Substitutions at a nanobody interface with pyridoxamine 5'-phosphate oxidase

The target, pyridoxamine 5'-phosphate oxidase from Streptomyces regalis, is represented by this sequence: MVELSRVEALDLLGTVQLGRVAFTDQALPAIRPVNHLVVEGDIIVRTHGGSALLGRALLSEVVAYEADEIDPVTRTGWSVLVTGTATRVADAAELARYQGLLTPWIEAEMGQVVRIRPEIVSGYRLVRKSVSGVPSP

The starting binder is a nanobody of 118 residues: QVQLVESGGGLVQPGGSLRLSCVDSRSDPSIYIKNWYRQAPGKERELVAALFQLGSTKYADSVKGRFTISRDNAKNTVYLQMRDLKPEDTAVYYCNLSLFYLDEGGPWGQGTQVTVSS

Predicted starting complex, target first:
Amino acid sequence: MVELSRVEALDLLGTVQLGRVAFTDQALPAIRPVNHLVVEGDIIVRTHGGSALLGRALLSEVVAYEADEIDPVTRTGWSVLVTGTATRVADAAELARYQGLLTPWIEAEMGQVVRIRPEIVSGYRLVRKSVSGVPSP
Amino acid sequence: QVQLVESGGGLVQPGGSLRLSCVDSRSDPSIYIKNWYRQAPGKERELVAALFQLGSTKYADSVKGRFTISRDNAKNTVYLQMRDLKPEDTAVYYCNLSLFYLDEGGPWGQGTQVTVSS
Repeated sequence: MVELSRVEALDLLGTVQLGRVAFTDQALPAIRPVNHLVVEGDIIVRTHGGSALLGRALLSEVVAYEADEIDPVTRTGWSVLVTGTATRVADAAELARYQGLLTPWIEAEMGQVVRIRPEIVSGYRLVRKSVSGVPSP
Repeated sequence: QVQLVESGGGLVQPGGSLRLSCVDSRSDPSIYIKNWYRQAPGKERELVAALFQLGSTKYADSVKGRFTISRDNAKNTVYLQMRDLKPEDTAVYYCNLSLFYLDEGGPWGQGTQVTVSS
């Protein structure tokens, strides 16, 4: 297991389109899959319409965000976890910028756009362990 | 209407160098992964290099240490500096912009031919 730098972690996060946001909703933990982009170091998330509660819950403001790409057969890949402040994107020009770029996985729903500013970024790469100190192929 | 225009290809001897350029007319260069692909005759198109949004890079094993991807966002230009060229580098080279890694659905240019022969 190899630790990722902040730049490596955020760039890897940007290579996939699906992640999971974790937040508190009415004093209960919640996790939702969402589409995202990484833009200038921030995580931009478009929620689908059924996630209107996500927009309300982000008034509590600190969230976690996770994405990964792990091959369960080889047990190699990467995982990135971000903890940071979430705010709703309300500016009309910013909204137009992001809404044209993010396609919701659940079609035909228009949701909110949320910005997560990463404050704590951690990530690791899972690598295949060498046997007897000799690298495997 | 989005147009990617590659340039800088040509005929070069083994061991030579070329720098490919790709001009992108899109207005928002910071959100895209910048990619170079190549396709040799009778082969599938393959990724050569990727430049991620925050500056990380990834290269095909066959070009590591010889090719360098870079960008100039003020000029909306992506570069591929190729050094120590080999006959197996002969291909049409394409630039591509994508929101996600290996997403080949984005816009493509017309390509620029690189031929390496003695």

Residues are numbered sequentially along each chain, not by an antibody scheme. The site combines helical target residues (among them V7, L10, D11, G14, T15, R97, Y98 and L101), a strand from L37 to V39, and loop residues including V16, Q17, H36 and E40. Initially, the binder's CDR1 lies against target V39, R97 and L101, CDR2 gathers around D11, and CDR3 covers T15 to Q17 and L37. All structures and binding outcomes here come from computation, and none has been measured. Each mutant is built on, and compared with, the best design so far, called the incumbent.

The first mutant, S30Y + F52T + G55L, is predicted to impair binding severely. In the incumbent, binder S30 hydrogen-bonds to target R97, F52 packs against target D11 and T15, and G55 bonds to D11 through its backbone. The mutant has no reliable placement, and the loss cannot be assigned to any one substitution.

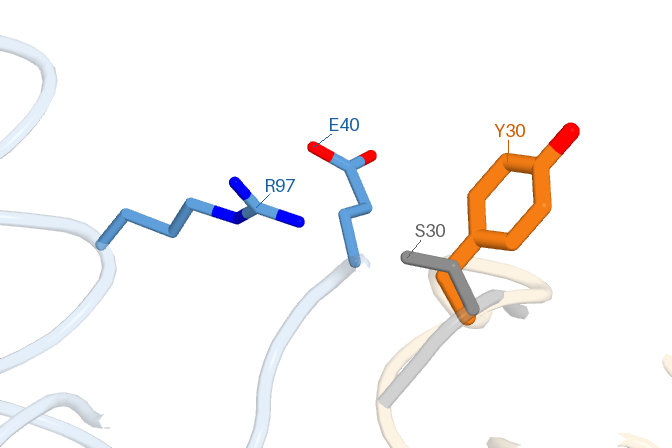
S30Y near target E40 and R97, overlaid on the earlier pose, with the old side chain gray, the new one orange and target residues blue. These views use one predicted model apiece and draw its polar contacts as dashes; a bond that most other predictions lack is treated as absent in the text.

I31->W is also predicted to impair binding greatly. The binder's isoleucine rests on target V39 and L101. Tryptophan is hydrophobic too, but much larger, and in this background it yields no dependable complex that could explain the loss.

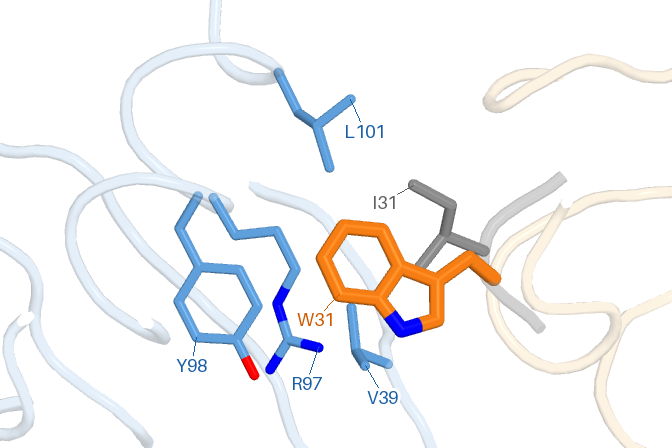
I31W with target V39, R97, Y98 and L101.

With F100->T, predicted binding is essentially unchanged. Threonine keeps the phenylalanine's packing against target T15, V16 and Q17 but no longer reaches L37, which suggests that this contact is dispensable. The starting design remains the incumbent.

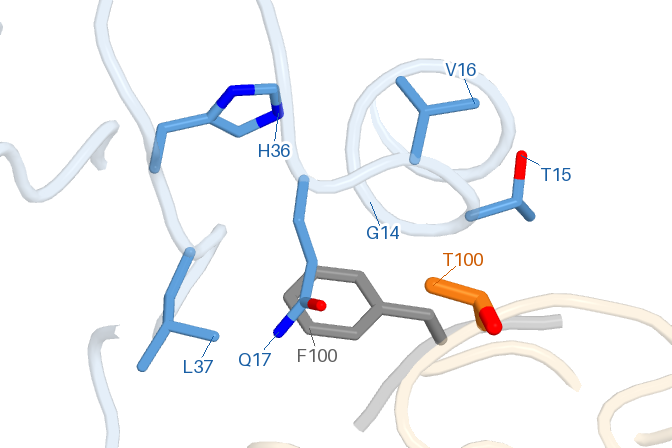
F100T beside target T15, V16, Q17 and L37.

The combination I31->W + Q53->R + S56->T is predicted to improve binding. Binder W31 retains target V39 and L101 and spreads onto R97 and Y98, surfaces suited to a broad ring. R53 keeps the backbone bond to target D11 and adds hydrogen bonds to the backbone of G14 and V38, while T56 preserves the serine's bonding and packing at D11. Elsewhere, binder L54 gains target V7, S30 loses its bond to R97, and D28 comes close to the like-charged target E40. Since tryptophan alone was harmful, its fit apparently depends on its companions. This mutant becomes the incumbent.

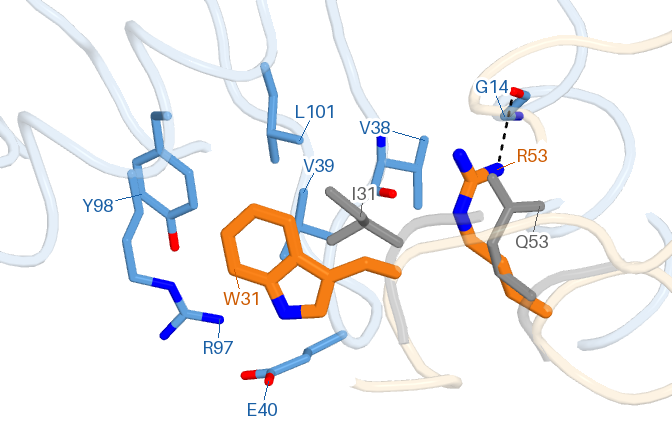
I31W and Q53R among target G14, V38, V39, R97, Y98 and L101.

A large predicted impairment follows from T56->K + L99->R + Y101->F. Binder T56 bonds to target D11, L99 packs on target L37 and L101, and Y101 pairs backbone to backbone with target T15. The new pose is unresolved. Placing charges at a hydroxyl site and a hydrophobic site may be costly, but this mutant does not separate the effects.

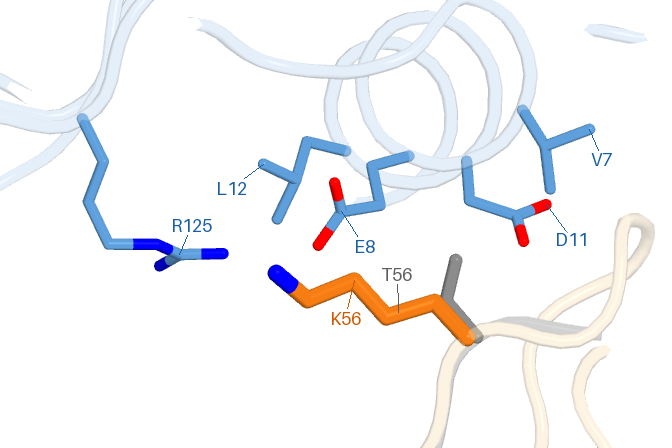
T56K overlaid on the earlier pose, near target V7, E8 and D11.

L54->I is predicted to impair binding sharply. The binder's leucine packs against target V7, L10 and D11 while its backbone bonds to D11. Its isomer cannot be placed with confidence, perhaps because branching next to the backbone disturbs that arrangement.

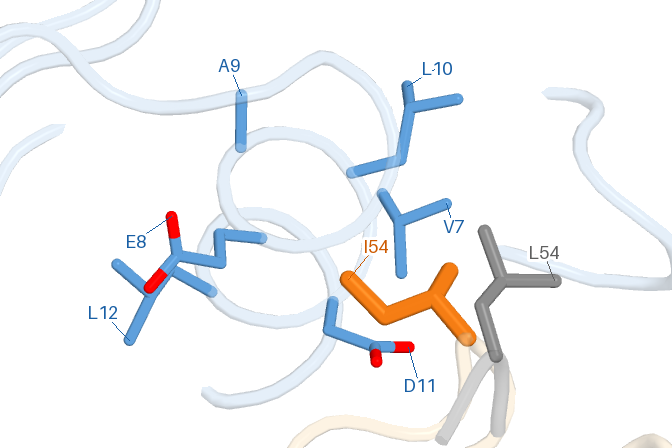
L54I overlaid on the earlier pose, against target V7, L10 and D11.

For Y32->V, the prediction is again a severe impairment. Binder Y32 only grazes target L101, so its contacts do not explain why the complex becomes uncertain. The ring may instead support the binder's own loops.

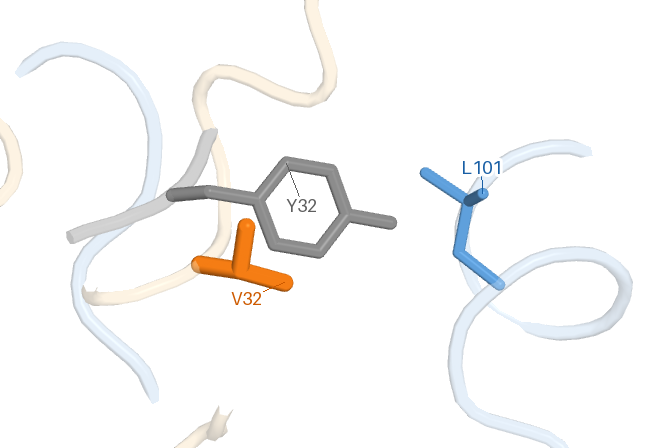
Y32V near target L101.

L54->Y is predicted to impair binding heavily. A long ring with a polar tip replaces the leucine lying on target V7, L10 and D11, and no convincing pose emerges. The space may be too confined for it.

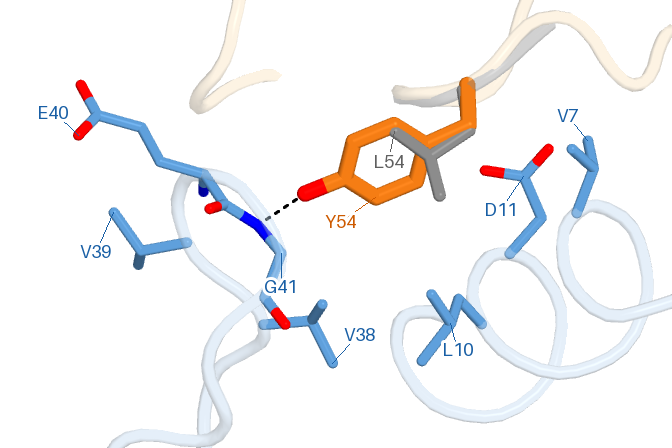
L54Y with target V7, L10, D11 and V38 to G41.

Predicted binding is likewise greatly impaired by L54->F, with no trustworthy placement. Phenylalanine lacks the tyrosine hydroxyl, so polarity alone cannot account for both results. A poor match between a ring and the target surface around V7 and L10 is more plausible.

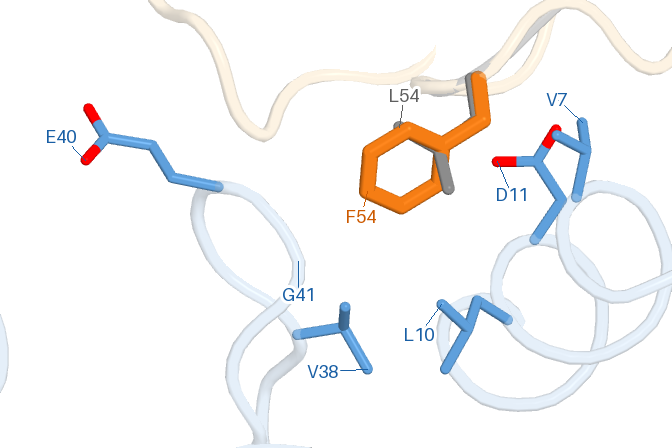
L54F overlaid on the earlier pose, near target V7, L10, D11 and V38.

Together, D28->N + R53->L + Y101->F are predicted to impair binding drastically. Neutralizing binder D28 would ease repulsion from target E40 but forfeit a salt bridge with R97. Leucine cannot supply the arginine's side-chain hydrogen bonds, whereas phenylalanine could in principle keep the backbone pairing with target T15. With the pose in doubt, their separate contributions are unknown.

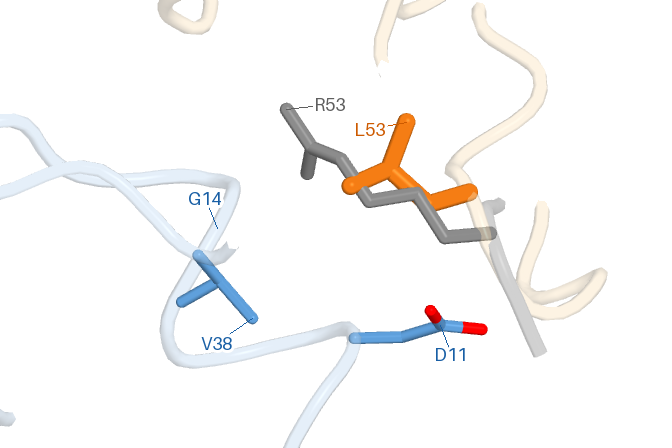
R53L beside target D11, G14 and V38.

The reversion R53->Q is predicted to impair binding severely, leaving no reliable complex. This isolates the arginine as necessary in the incumbent, probably because its long side chain can donate hydrogen bonds to the target backbone at G14 and V38. Glutamine sufficed in the starting design, but both mutants pairing it with W31 fare badly.

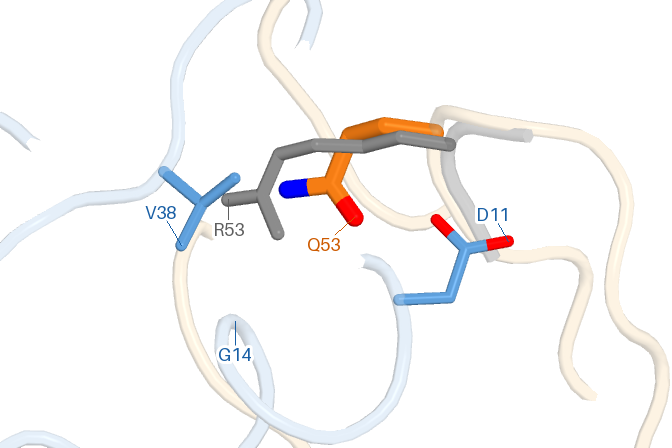
R53Q beside target D11, G14 and V38.

F52->K brings a large predicted impairment. The binder's ring lies over target D11 and T15, and although lysine might seem a natural partner for the aspartate, no stable placement is found. The position seems to need a packing surface more than a complementary charge.

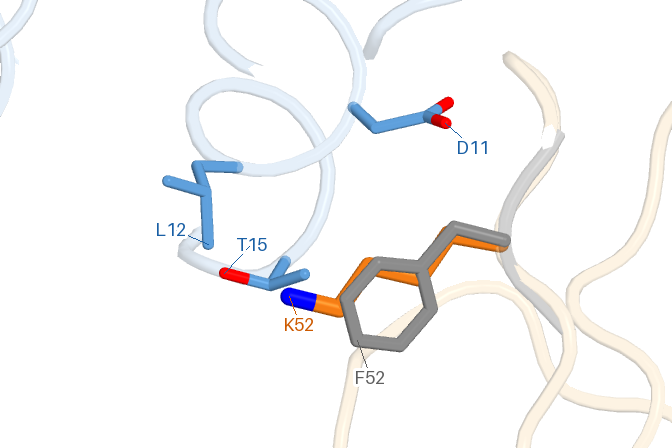
F52K overlaid on the earlier pose, near target D11, L12 and T15.

L54->V is predicted to impair binding greatly, and its pose is indeterminate. Valine branches early, as isoleucine does, and is shorter than leucine, so it may fail to span target V7, L10 and D11.

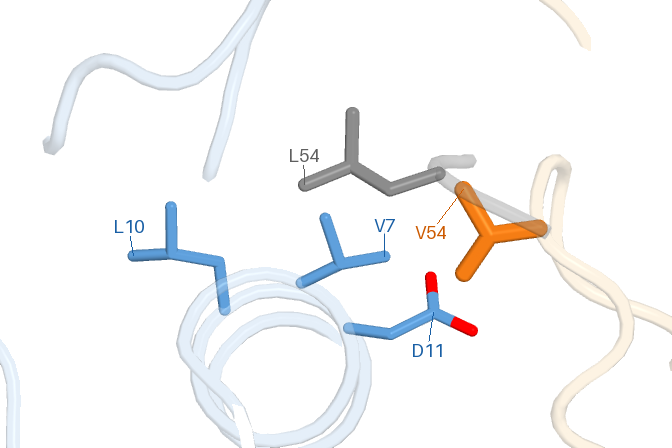
L54V against target V7, L10 and D11.

The mutant F52->V + L99->F + F100->L is predicted to impair binding steeply. It shrinks the side chains packed on target D11 and T15 and on T15 to Q17, and enlarges the one on target L37 and L101. No credible pose results. The earlier tolerance of threonine at binder position 100 points tentatively toward the other substitutions.

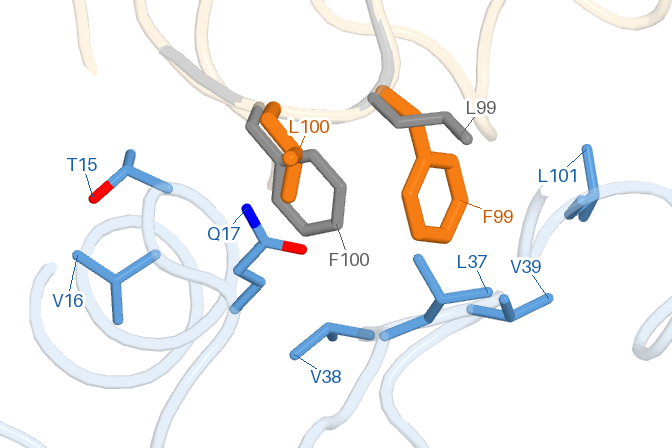
L99F and F100L overlaid on the earlier pose, near target T15 to Q17, L37 and L101.

L54->M is predicted to impair binding, though less than the other replacements of this leucine. Methionine keeps the packing on target V7, L10 and D11 and the backbone bond to D11. The contacts therefore do not explain the deficit, but a flexible chain may fit less snugly.

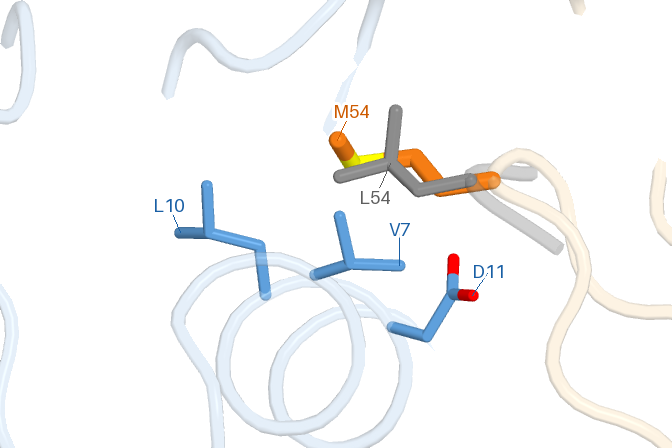
L54M against target V7, L10 and D11.

On its own, T56->K is predicted to impair binding severely. The binder's threonine packs on target D11 and bonds to it through both backbone and side chain, whereas the lysine mutant has no well-defined pose. A short hydroxyl-bearing residue apparently suits this close approach better than a long cation. This substitution could by itself account for the earlier loss with T56->K + L99->R + Y101->F.

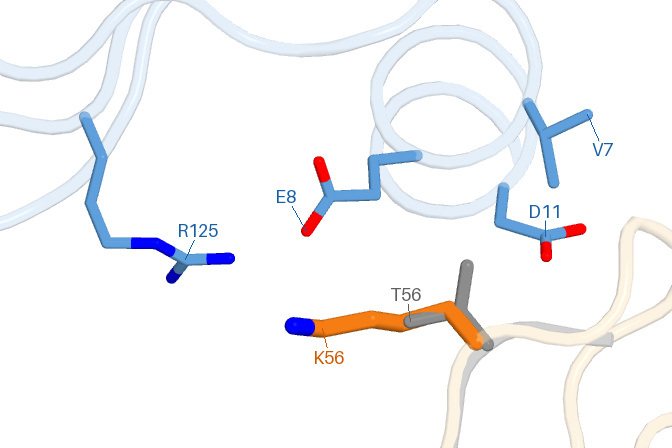
T56K overlaid on the earlier pose, with target V7, E8, D11 and R125.

F100->Y is predicted to improve binding. The ring still packs on target T15, V16 and Q17, gives up L37, and gains a hydrogen bond to the backbone of H36. The added hydroxyl is the likely source of that bond and of the gain. This mutant becomes the incumbent.

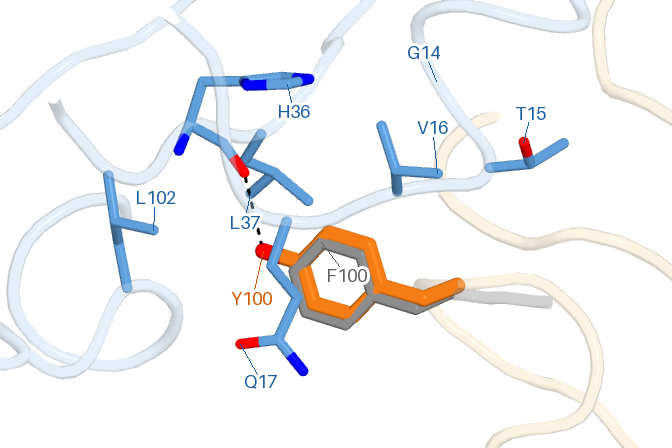
F100Y with target T15, V16, Q17, H36 and L37.

P29->S is predicted to improve binding and is carried forward. Neither residue makes a persistent contact with the target, so the cause is unclear. Removing the proline's backbone constraint may let CDR1 settle more favorably.

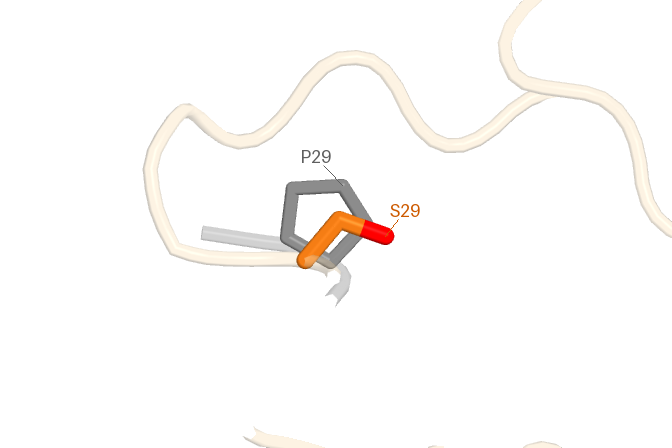
P29S, with no target residue close enough to be drawn.

The best design overall carries P29->S + I31->W + Q53->R + S56->T + F100->Y. It is predicted to bind far better than the start, although its modelled interface is only moderately confident. Its sequence is: QVQLVESGGGLVQPGGSLRLSCVDSRSDSSWYIKNWYRQAPGKERELVAALFRLGTTKYADSVKGRFTISRDNAKNTVYLQMRDLKPEDTAVYYCNLSLYYLDEGGPWGQGTQVTVSS

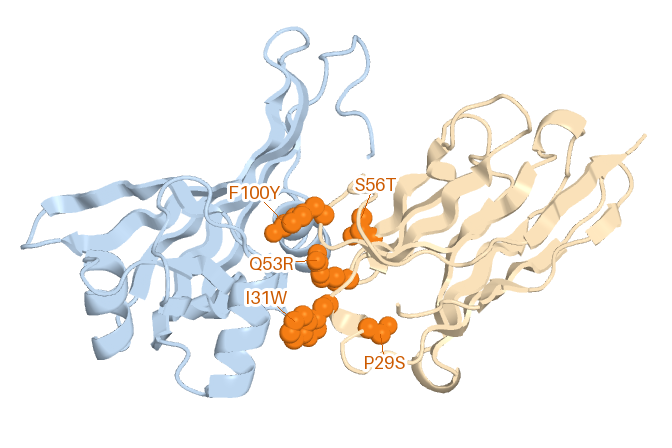
The final complex, with the target pale blue, the binder pale orange and side chains that differ from the start as orange spheres.

The predictions favor a binder whose CDR2 fits closely around target D11, using backbone hydrogen bonds from positions 53 to 56. They favor phenylalanine at binder position 52, arginine at 53 to reach the target backbone at G14 and V38, leucine at 54 against target V7 and L10, and a small hydroxyl-bearing residue at 56. In CDR1, tryptophan at 31 covers target V39, R97, Y98 and L101, but is favored only in the company of R53. Tyrosine is worth keeping at 32, and serine is preferred to proline at 29. In CDR3, binder L99 rests on target L37 and L101, binder Y101 pairs with the backbone of target T15, and position 100 is best served by a tyrosine that bonds to the backbone of target H36. The predictions disfavor lysine at 52 or 56 despite the neighboring aspartate, valine at 32, and every tested replacement of L54, especially rings and side chains that branch next to the backbone.